# Stepwise replacements in a nanobody against a bacterial flavin reductase like domain-containing protein

Target, a bacterial flavin reductase like domain-containing protein (possibly a single domain of it): MRKNFGPKSWLYPMPVLIIATYNEDKTADAMNAAWGAISQSNHISICVSAGHKTTQNILARKAFTVSMADAAHVVACDYVGVVSGNNEPNKMEKAGFHTTPSEFVDAPVIDELPMTLDCRLVSYDEETGRLVGEIVNVSAKEEVLSENGKIDPQKWQPITFDPVNSTYLVLGEKVGNAFKDGMTLK

Starting nanobody, numbered sequentially along the chain: QVQLAETGGGLVQPGGARTLSCAASESVSSFKVLGWYRQAPGKPRELVAEIKSDGSIKYGDSLKGRFTISRDNAANTVNLQMNNLAPEDTALYYCNALIVRSNAIYAYWGQGTQVTVSS

Folding the sequences together gives this model.
Amino acid sequence: MRKNFGPKSWLYPMPVLIIATYNEDKTADAMNAAWGAISQSNHISICVSAGHKTTQNILARKAFTVSMADAAHVVACDYVGVVSGNNEPNKMEKAGFHTTPSEFVDAPVIDELPMTLDCRLVSYDEETGRLVGEIVNVSAKEEVLSENGKIDPQKWQPITFDPVNSTYLVLGEKVGNAFKDGMTLK
Amino acid sequence: QVQLAETGGGLVQPGGARTLSCAASESVSSFKVLGWYRQAPGKPRELVAEIKSDGSIKYGDSLKGRFTISRDNAANTVNLQMNNLAPEDTALYYCNALIVRSNAIYAYWGQGTQVTVSS
């Protein structure tokens, strides 16, 4: 038996993206977004309202970073999504976030979050809130790399947003090999 | 779509001057923002100067007075006059534009032109 819930913006898994930008005075700001995905080769699309400070900062500097939220920083990552840097000038300090300037774009990298995309502005649609960025670099801390030098989400527990219950969940164990397990049915 | 082509780069001795020009494939008078950025090796791309559609101008930190941006609507170019150049000004210089189309703002970049200040 199937239960109908009507129209809902529900999808699993949803990312928890921490978008970091510079304010006009070159101080760092961050926000939390769940409505995002890779939308074409080396492009990320994220829904951000036109009135959001992050949108204004991106349009001014044509740059931002996107970091993956993780279990170790869930409070900090949630906090930056519920307060405005305009109303809380110590927002980043209260989150415990420190930043380093990106080597690739005019935007801050959040030091505590182990995986980051450095992005340039491609477009922003004011009517839909659709931000598109070009990913010009991906970086990760060595502590989240496997012995083969690949990023291993089992080492740092990136989180997903549960839009039904308003919670955050960790990714589970590996359950298969993409592009290979399906071949067993040939 | 919109193309931006930079010219005027090259080798310059310290204390020298250069004018960079950016030719656009569409009228520059209608662009929301038009300007110049630069990127030195190992550093992020940073603002040098920009002109908004209302005529207001913004310069990067410590560049006002040495660098001057201007828009030439007749030639369909945006120009950067650089004076008293120093080795720290060595970088790839990019033309940039923000253009409104329908309901979206699009960012365009040129390929860049190298300015090298050698002692």

All structures and binding outcomes here were computed, and none has been checked by experiment.

## Step 1: N103S/A107V

Introducing N103S/A107V into CDR3 was predicted to raise binding to the target. The binder's Asn103 had formed a backbone hydrogen bond with target Glu126, and had both touched and hydrogen-bonded to target Glu127. The shorter Ser103 kept the backbone bond and the contact with Glu127, but now hydrogen-bonded to target Asp125 instead.

The binder's Ala107 had rested against target Leu121 and paired its backbone with Val122, both in a target strand. Val107 preserved these interactions and also reached target Lys62. Either the new hydrogen bond or the added nonpolar surface could have helped. Both replacements were carried forward as the working design.

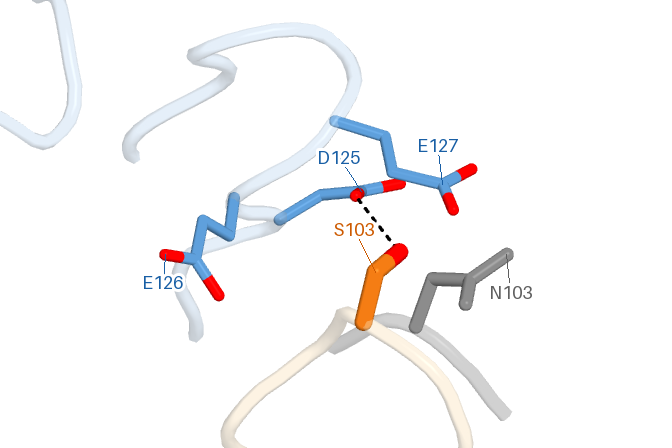
N103S beside target Asp125, Glu126 and Glu127, with the old side chain in gray, the new one in orange and the target's residues in blue. The close-ups each come from a single predicted structure, whose polar contacts are dashed; a bond that most other predictions lack is treated as absent in the text.

## Step 2: N96D

On the computed evidence, N96D in CDR3 made little difference to binding. The binder's Asn96 had touched and hydrogen-bonded to target Lys62, and the similarly sized Asp96 formed a salt bridge with it. However, Lys62 lost its hydrogen bond to binder Tyr37 and its salt bridge to binder Glu50. The new charge pair appeared to displace existing partners of the lysine, leaving no net benefit. The working design kept Asn96.

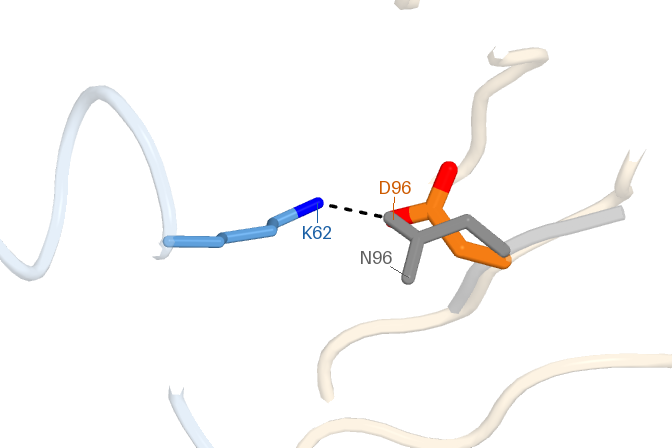
N96D beside target Lys62.

## Step 3: N96W/A104Y

The predicted outcome of N96W/A104Y for engagement of the target was a large loss. In the binder's CDR3, Asn96 had hydrogen-bonded to target Lys62 and Ala104 had lain against target Asp125. The variant could not be placed reliably on the target, so its contacts were unknown. Both replacements put a large aromatic side chain where a small one had been, making crowding plausible at either position. Neither was retained.

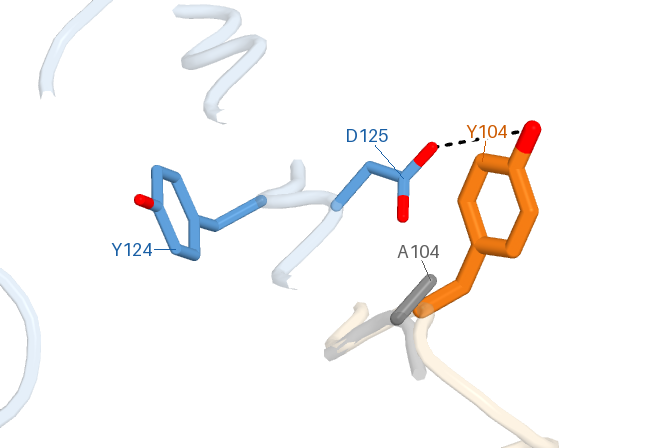
A104Y beside target Tyr124 and Asp125.

## Step 4: N96Y/S103G

What N96Y/S103G produced was weaker predicted binding. Again the model gave no dependable arrangement of the complex. Tyrosine added a ring where the binder's compact Asn96 had met target Lys62. Glycine removed the hydroxyl with which binder Ser103 could bond to target Asp125, and may also have loosened CDR3. The two effects could not be separated, and the working design was unchanged.

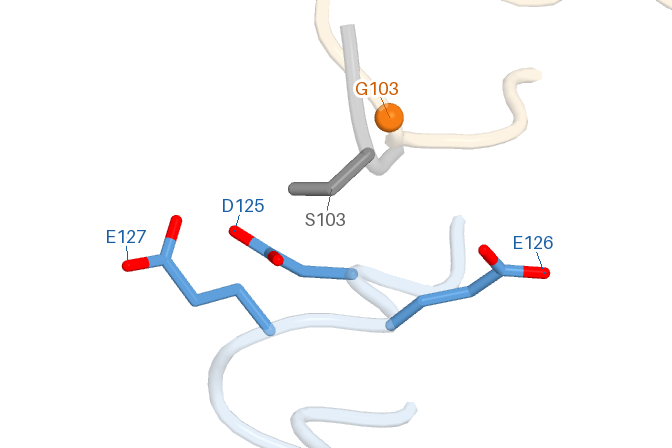
S103G beside target Asp125, Glu126 and Glu127.

## Step 5: E50D/S103Y

Introducing E50D/S103Y was predicted to lower binding sharply. Glu50, in the binder's CDR2, had formed a salt bridge with target Lys62, while binder Ser103 had sat against target Asp125, Glu126 and Glu127. How the variant would dock remained uncertain. Aspartate keeps the negative charge but may have been too short to reach the lysine, and tyrosine may have been too bulky for the place of serine. The pair was discarded without either explanation being isolated.

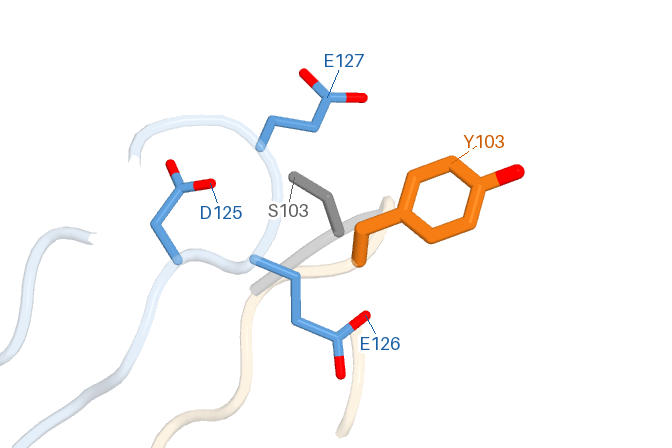
S103Y beside target Asp125, Glu126 and Glu127.

## Step 6: V107N

Judged by the model, V107N was a gain for binding. Like Val107, the binder's Asn107 contacted target Lys62 and Leu121 and kept the backbone pairing with Val122. Its amide also formed a hydrogen bond to the backbone of Leu121, which a valine side chain cannot do. Elsewhere, binder Ile105 picked up a contact with target Glu126, and binder Asn96 no longer pressed against Lys62.

The added hydrogen bond was the likeliest source of the gain. An exposed strand offers polar backbone groups even where its side chains are hydrophobic, and a short amide can take advantage of them. Asn107 entered the working design.

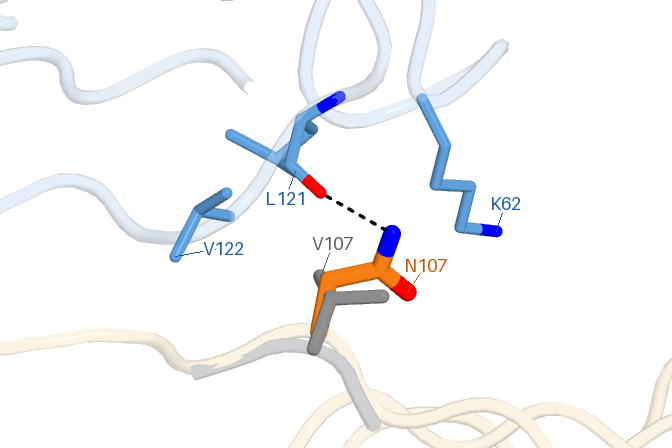
V107N beside target Lys62, Leu121 and Val122.

## Step 7: A104I

The predicted outcome of A104I for engagement of the target was an improvement. The binder's residue 104 lay against target Asp125 both before and after the replacement, and no new partner appeared. Isoleucine may have covered that part of the strand more fully than alanine. Its β-branched side chain also favors an extended backbone, which could suit a CDR3 segment paired with a target strand. Ile104 was carried forward.

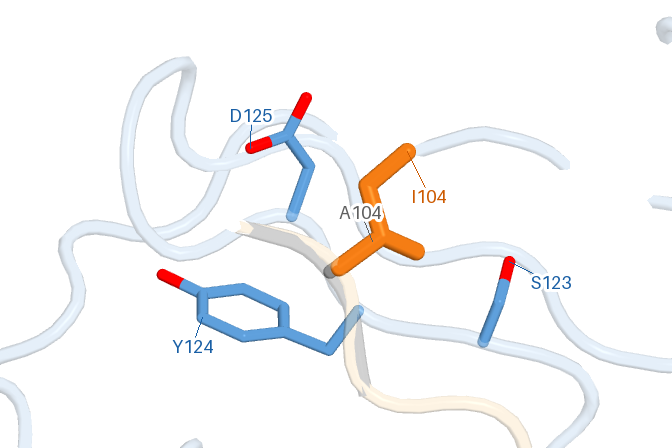
A104I beside target Ser123, Tyr124 and Asp125.

## Step 8: I57L

What I57L produced was essentially unaltered predicted binding. At this position in the binder's CDR2, neither isoleucine nor leucine made a lasting contact with the target. An exchange between similar hydrophobic residues without a direct role at the interface would be expected to matter little. The working design kept Ile57.

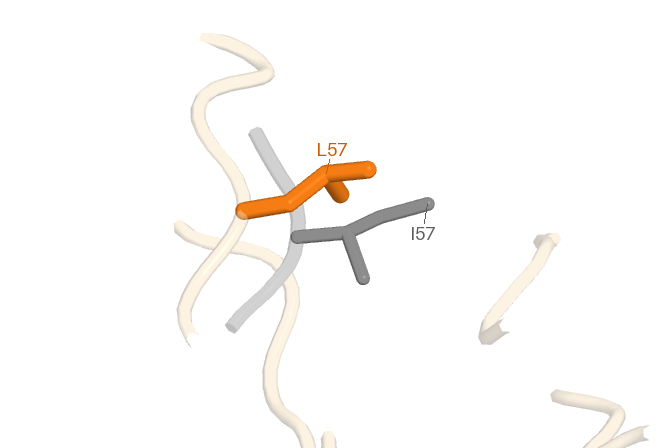
I57L, with no target residue close enough to be drawn.

## Step 9: I104F

Introducing I104F was predicted to lower binding substantially. The binder's Phe104 still lay against target Asp125, as Ile104 had, so the contacts alone did not explain the loss. Because isoleucine had improved on alanine, shape probably mattered more than sheer hydrophobic bulk, with a flat ring fitting less well than a branched aliphatic group. This agreed with the loss seen for the pair containing Tyr104 in step 3. Ile104 stayed.

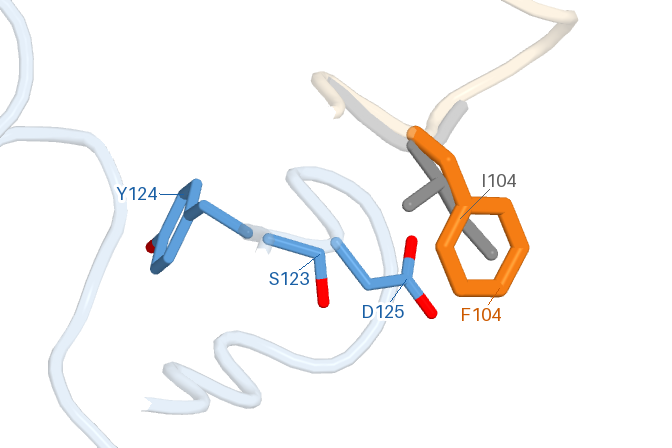
I104F beside target Ser123, Tyr124 and Asp125.

## Step 10: L98R

In the model, L98R in CDR3 was a major loss for binding. The binder's Leu98 had rested against target Lys62, whose long hydrocarbon stem can accept a nonpolar neighbor. No trustworthy binding geometry emerged with Arg98. Arginine would probably have brought a positive charge and a longer side chain next to the positively charged lysine, so both repulsion and poor fit were plausible. The replacement was dropped.

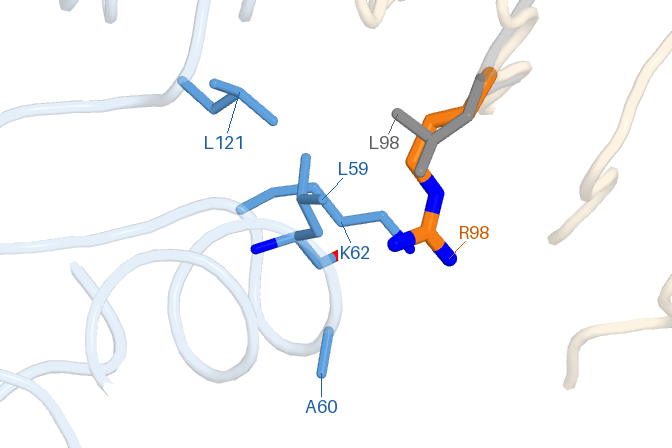
L98R, with the variant laid onto the earlier design's pose, beside target Leu59, Ala60, Lys62 and Leu121.

## Step 11: L98I

The predicted outcome of L98I for engagement of the target was a loss. The binder's Ile98 maintained the contact with target Lys62, and binder Asn96 gained a hydrogen bond to that lysine, so the contacts offered no clear cause. Isoleucine matches leucine in size but branches closer to the backbone, suggesting that this position was sensitive to shape as well as charge. The working design kept Leu98.

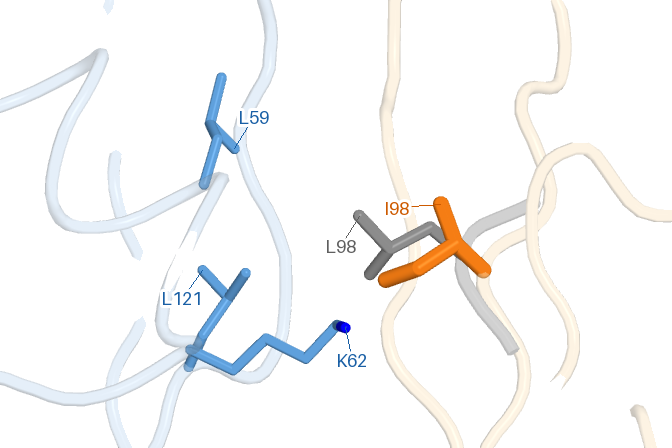
L98I beside target Leu59, Lys62 and Leu121.

## Step 12: L98I/S103D

What L98I/S103D produced was much weaker predicted binding. As in step 11, binder Ile98 touched target Lys62 and binder Asn96 gained a hydrogen bond to it. The binder's Asp103 kept the backbone bond to target Glu126, but lost the hydrogen bond to Asp125 and the snug contact with Glu127 that serine had made. It also placed a negative charge near both glutamates.

Since L98I alone had cost less, the additional loss pointed to S103D, most likely through repulsion from this acidic stretch of the target. Neither replacement was kept.

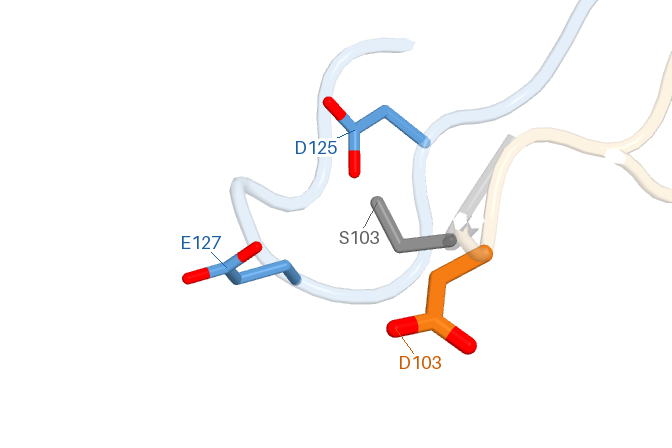
S103D beside target Asp125 and Glu127.

## Step 13: L34I/I99V

Introducing L34I/I99V was predicted to raise binding to the target. Neither binder position, 34 in CDR1 or 99 in CDR3, contacted the target consistently before or after the change, so direct contacts did not account for the gain. The replacements may have adjusted the nanobody's own packing and the way it presented CDR3. Their separate contributions were unknown, and both joined the working design.

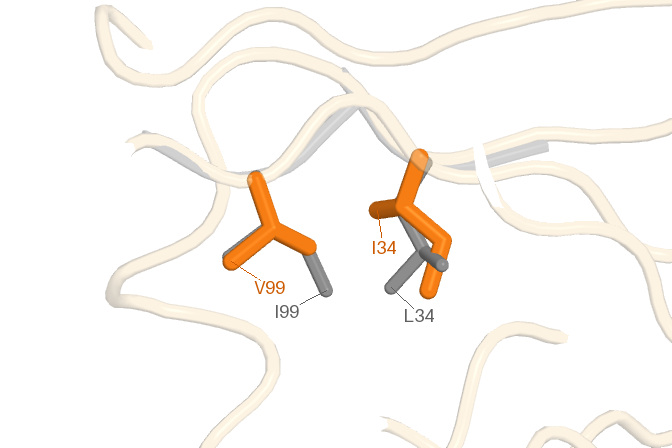
L34I/I99V, with no target residue close enough to be drawn.

## Step 14: N96W/N107M

By the model's account, N96W/N107M was a large loss for binding. The binder's Asn96 had by now only grazed target Lys62, and Trp96 made fuller contact with it. Binder Met107 still touched target Lys62 and Leu121 and paired its backbone with Val122, but it gave up the hydrogen bond to the Leu121 backbone and the close packing with Val122.

The hydrogen bond from binder Tyr37 to Lys62 also disappeared, as did a salt bridge between binder Lys58 and target Glu24. Together, the larger side chains seemed to have traded specific polar interactions for less useful nonpolar contact. The pair was not adopted.

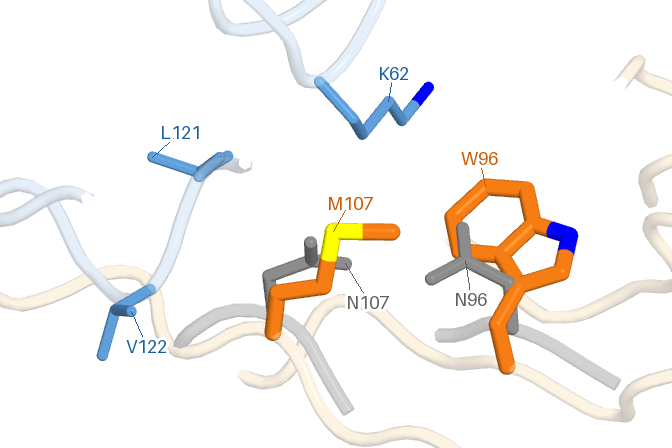
N96W/N107M beside target Lys62, Leu121 and Val122.

## Step 15: N96E

The predicted outcome of N96E for engagement of the target was a loss. Where the binder's Asn96 had made only marginal contact, Glu96 lay against target Lys62 and formed a salt bridge with it. Binder Tyr37 again lost its hydrogen bond to the lysine.

Aspartate had been tolerated here in an earlier working design, whereas glutamate and every pair with an aromatic residue at 96 fared worse. This pattern suggested that the space beside Lys62 suited a short side chain, and that an extra charge did not compensate for disturbing the lysine's other partners. Asn96 was retained.

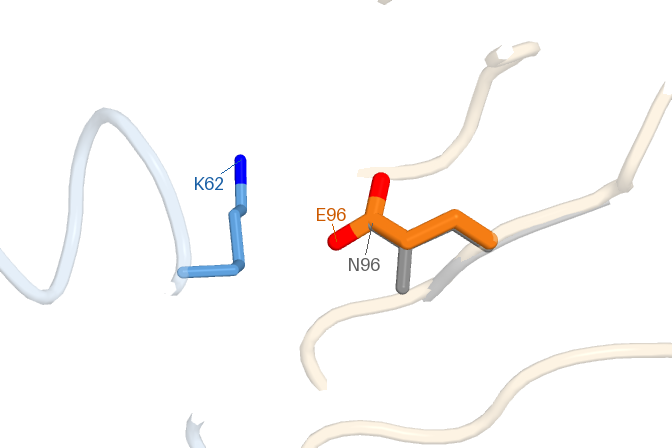
N96E beside target Lys62.

## Step 16: S53K

What S53K produced was no appreciable change in predicted binding. Neither Ser53 nor Lys53, in the binder's CDR2, engaged the target in a sustained way. Although the target carries several acidic residues at the site, the added positive charge found no stable partner among them. The working design kept Ser53.

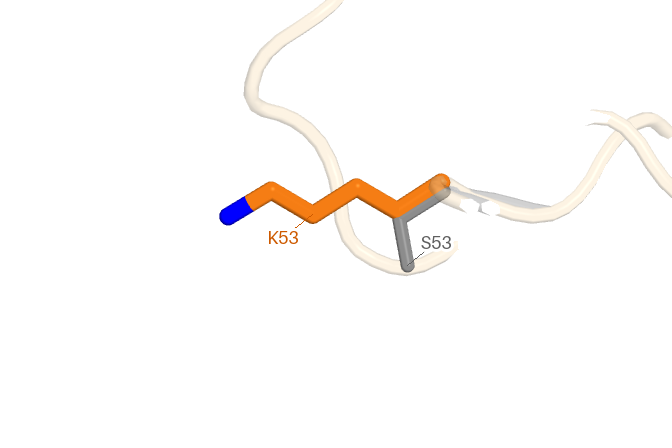
S53K, with no target residue close enough to be drawn.

## Step 17: L98V/Y106W

Introducing L98V/Y106W was predicted to lower binding markedly. The binder's shorter Val98 only brushed target Lys62, while binder Trp106 lay against target Ser123 as Tyr106 had. Binder Asn96 gained a hydrogen bond to Lys62, but binder Lys58 lost its salt bridge to target Glu24, and binder Trp109 lost its contact with target Arg120.

Poorer packing at 98 would fit the earlier preference for leucine, although the larger ring at 106 could also have shifted the binder. Neither replacement was carried forward.

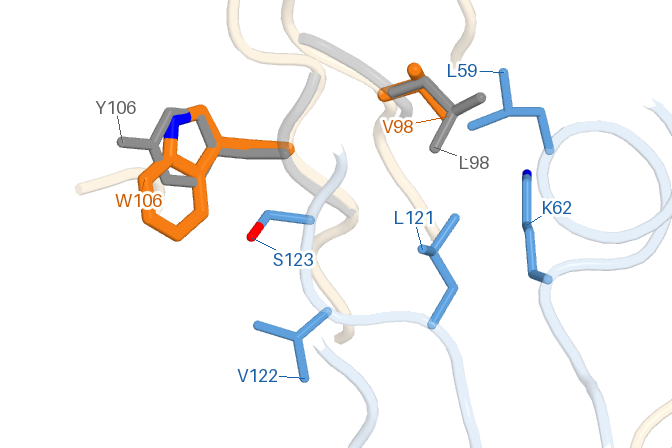
L98V/Y106W beside target Leu59, Lys62, Leu121, Val122 and Ser123.

## The final design

The best design overall was the one reached in step 13, which differed from the start by L34I/I99V/N103S/A104I/A107N. It was predicted to bind far better than the starting nanobody, and its interface was modelled with confidence.

Final sequence: QVQLAETGGGLVQPGGARTLSCAASESVSSFKVIGWYRQAPGKPRELVAEIKSDGSIKYGDSLKGRFTISRDNAANTVNLQMNNLAPEDTALYYCNALVVRSSIIYNYWGQGTQVTVSS

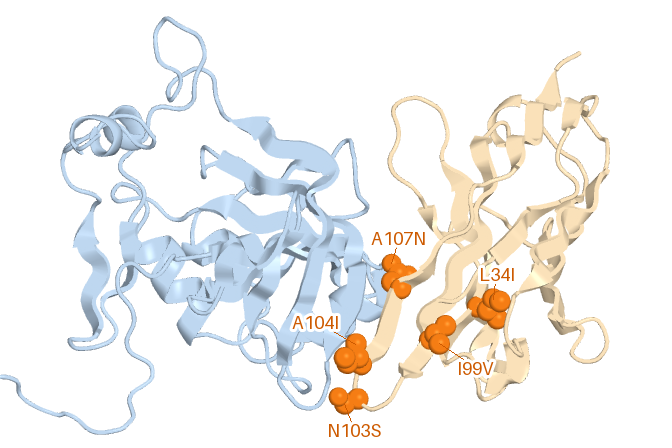
The whole final complex, with the target in pale blue, the binder in pale orange and the side chains that differ from the start as orange spheres.

## What the predictions favor for this target

The predictions favored a CDR3 running along the target's Arg120–Asp125 strand and into the following loop, held by backbone hydrogen bonds from binder residues 103, 105 and 107 to target Glu126, Tyr124 and Val122. The preferred binder side chains were a small, uncharged hydrogen-bonding residue at 103 (serine), a branched aliphatic one at 104 (isoleucine) and a short amide able to reach the Leu121 backbone at 107 (asparagine). Binder Ile105 contacted target Leu59 and Glu126, and binder Tyr106 lay against target Ser123.

Target Lys62 was the other focus. It was best served by leucine at binder position 98 and a short polar residue at 96, with the hydrogen bond from binder Tyr37 and the salt bridge from binder Glu50 in place. Further support came from binder Lys58 pairing with target Glu24, binder Trp109 against target Arg120, and binder Pro44 against target Glu103, Phe104 and Val105. Binder Arg45 remained near the like-charged target Arg120, and no replacement was tested there. Away from the contacts, Ile34 and Val99 were favored as a pair.

The predictions argued against a negative charge at binder position 103, an aromatic ring at 104, arginine or β-branching at 98, and long or bulky side chains at 96. A new contact with Lys62 brought no predicted benefit when it displaced that residue's existing polar partners.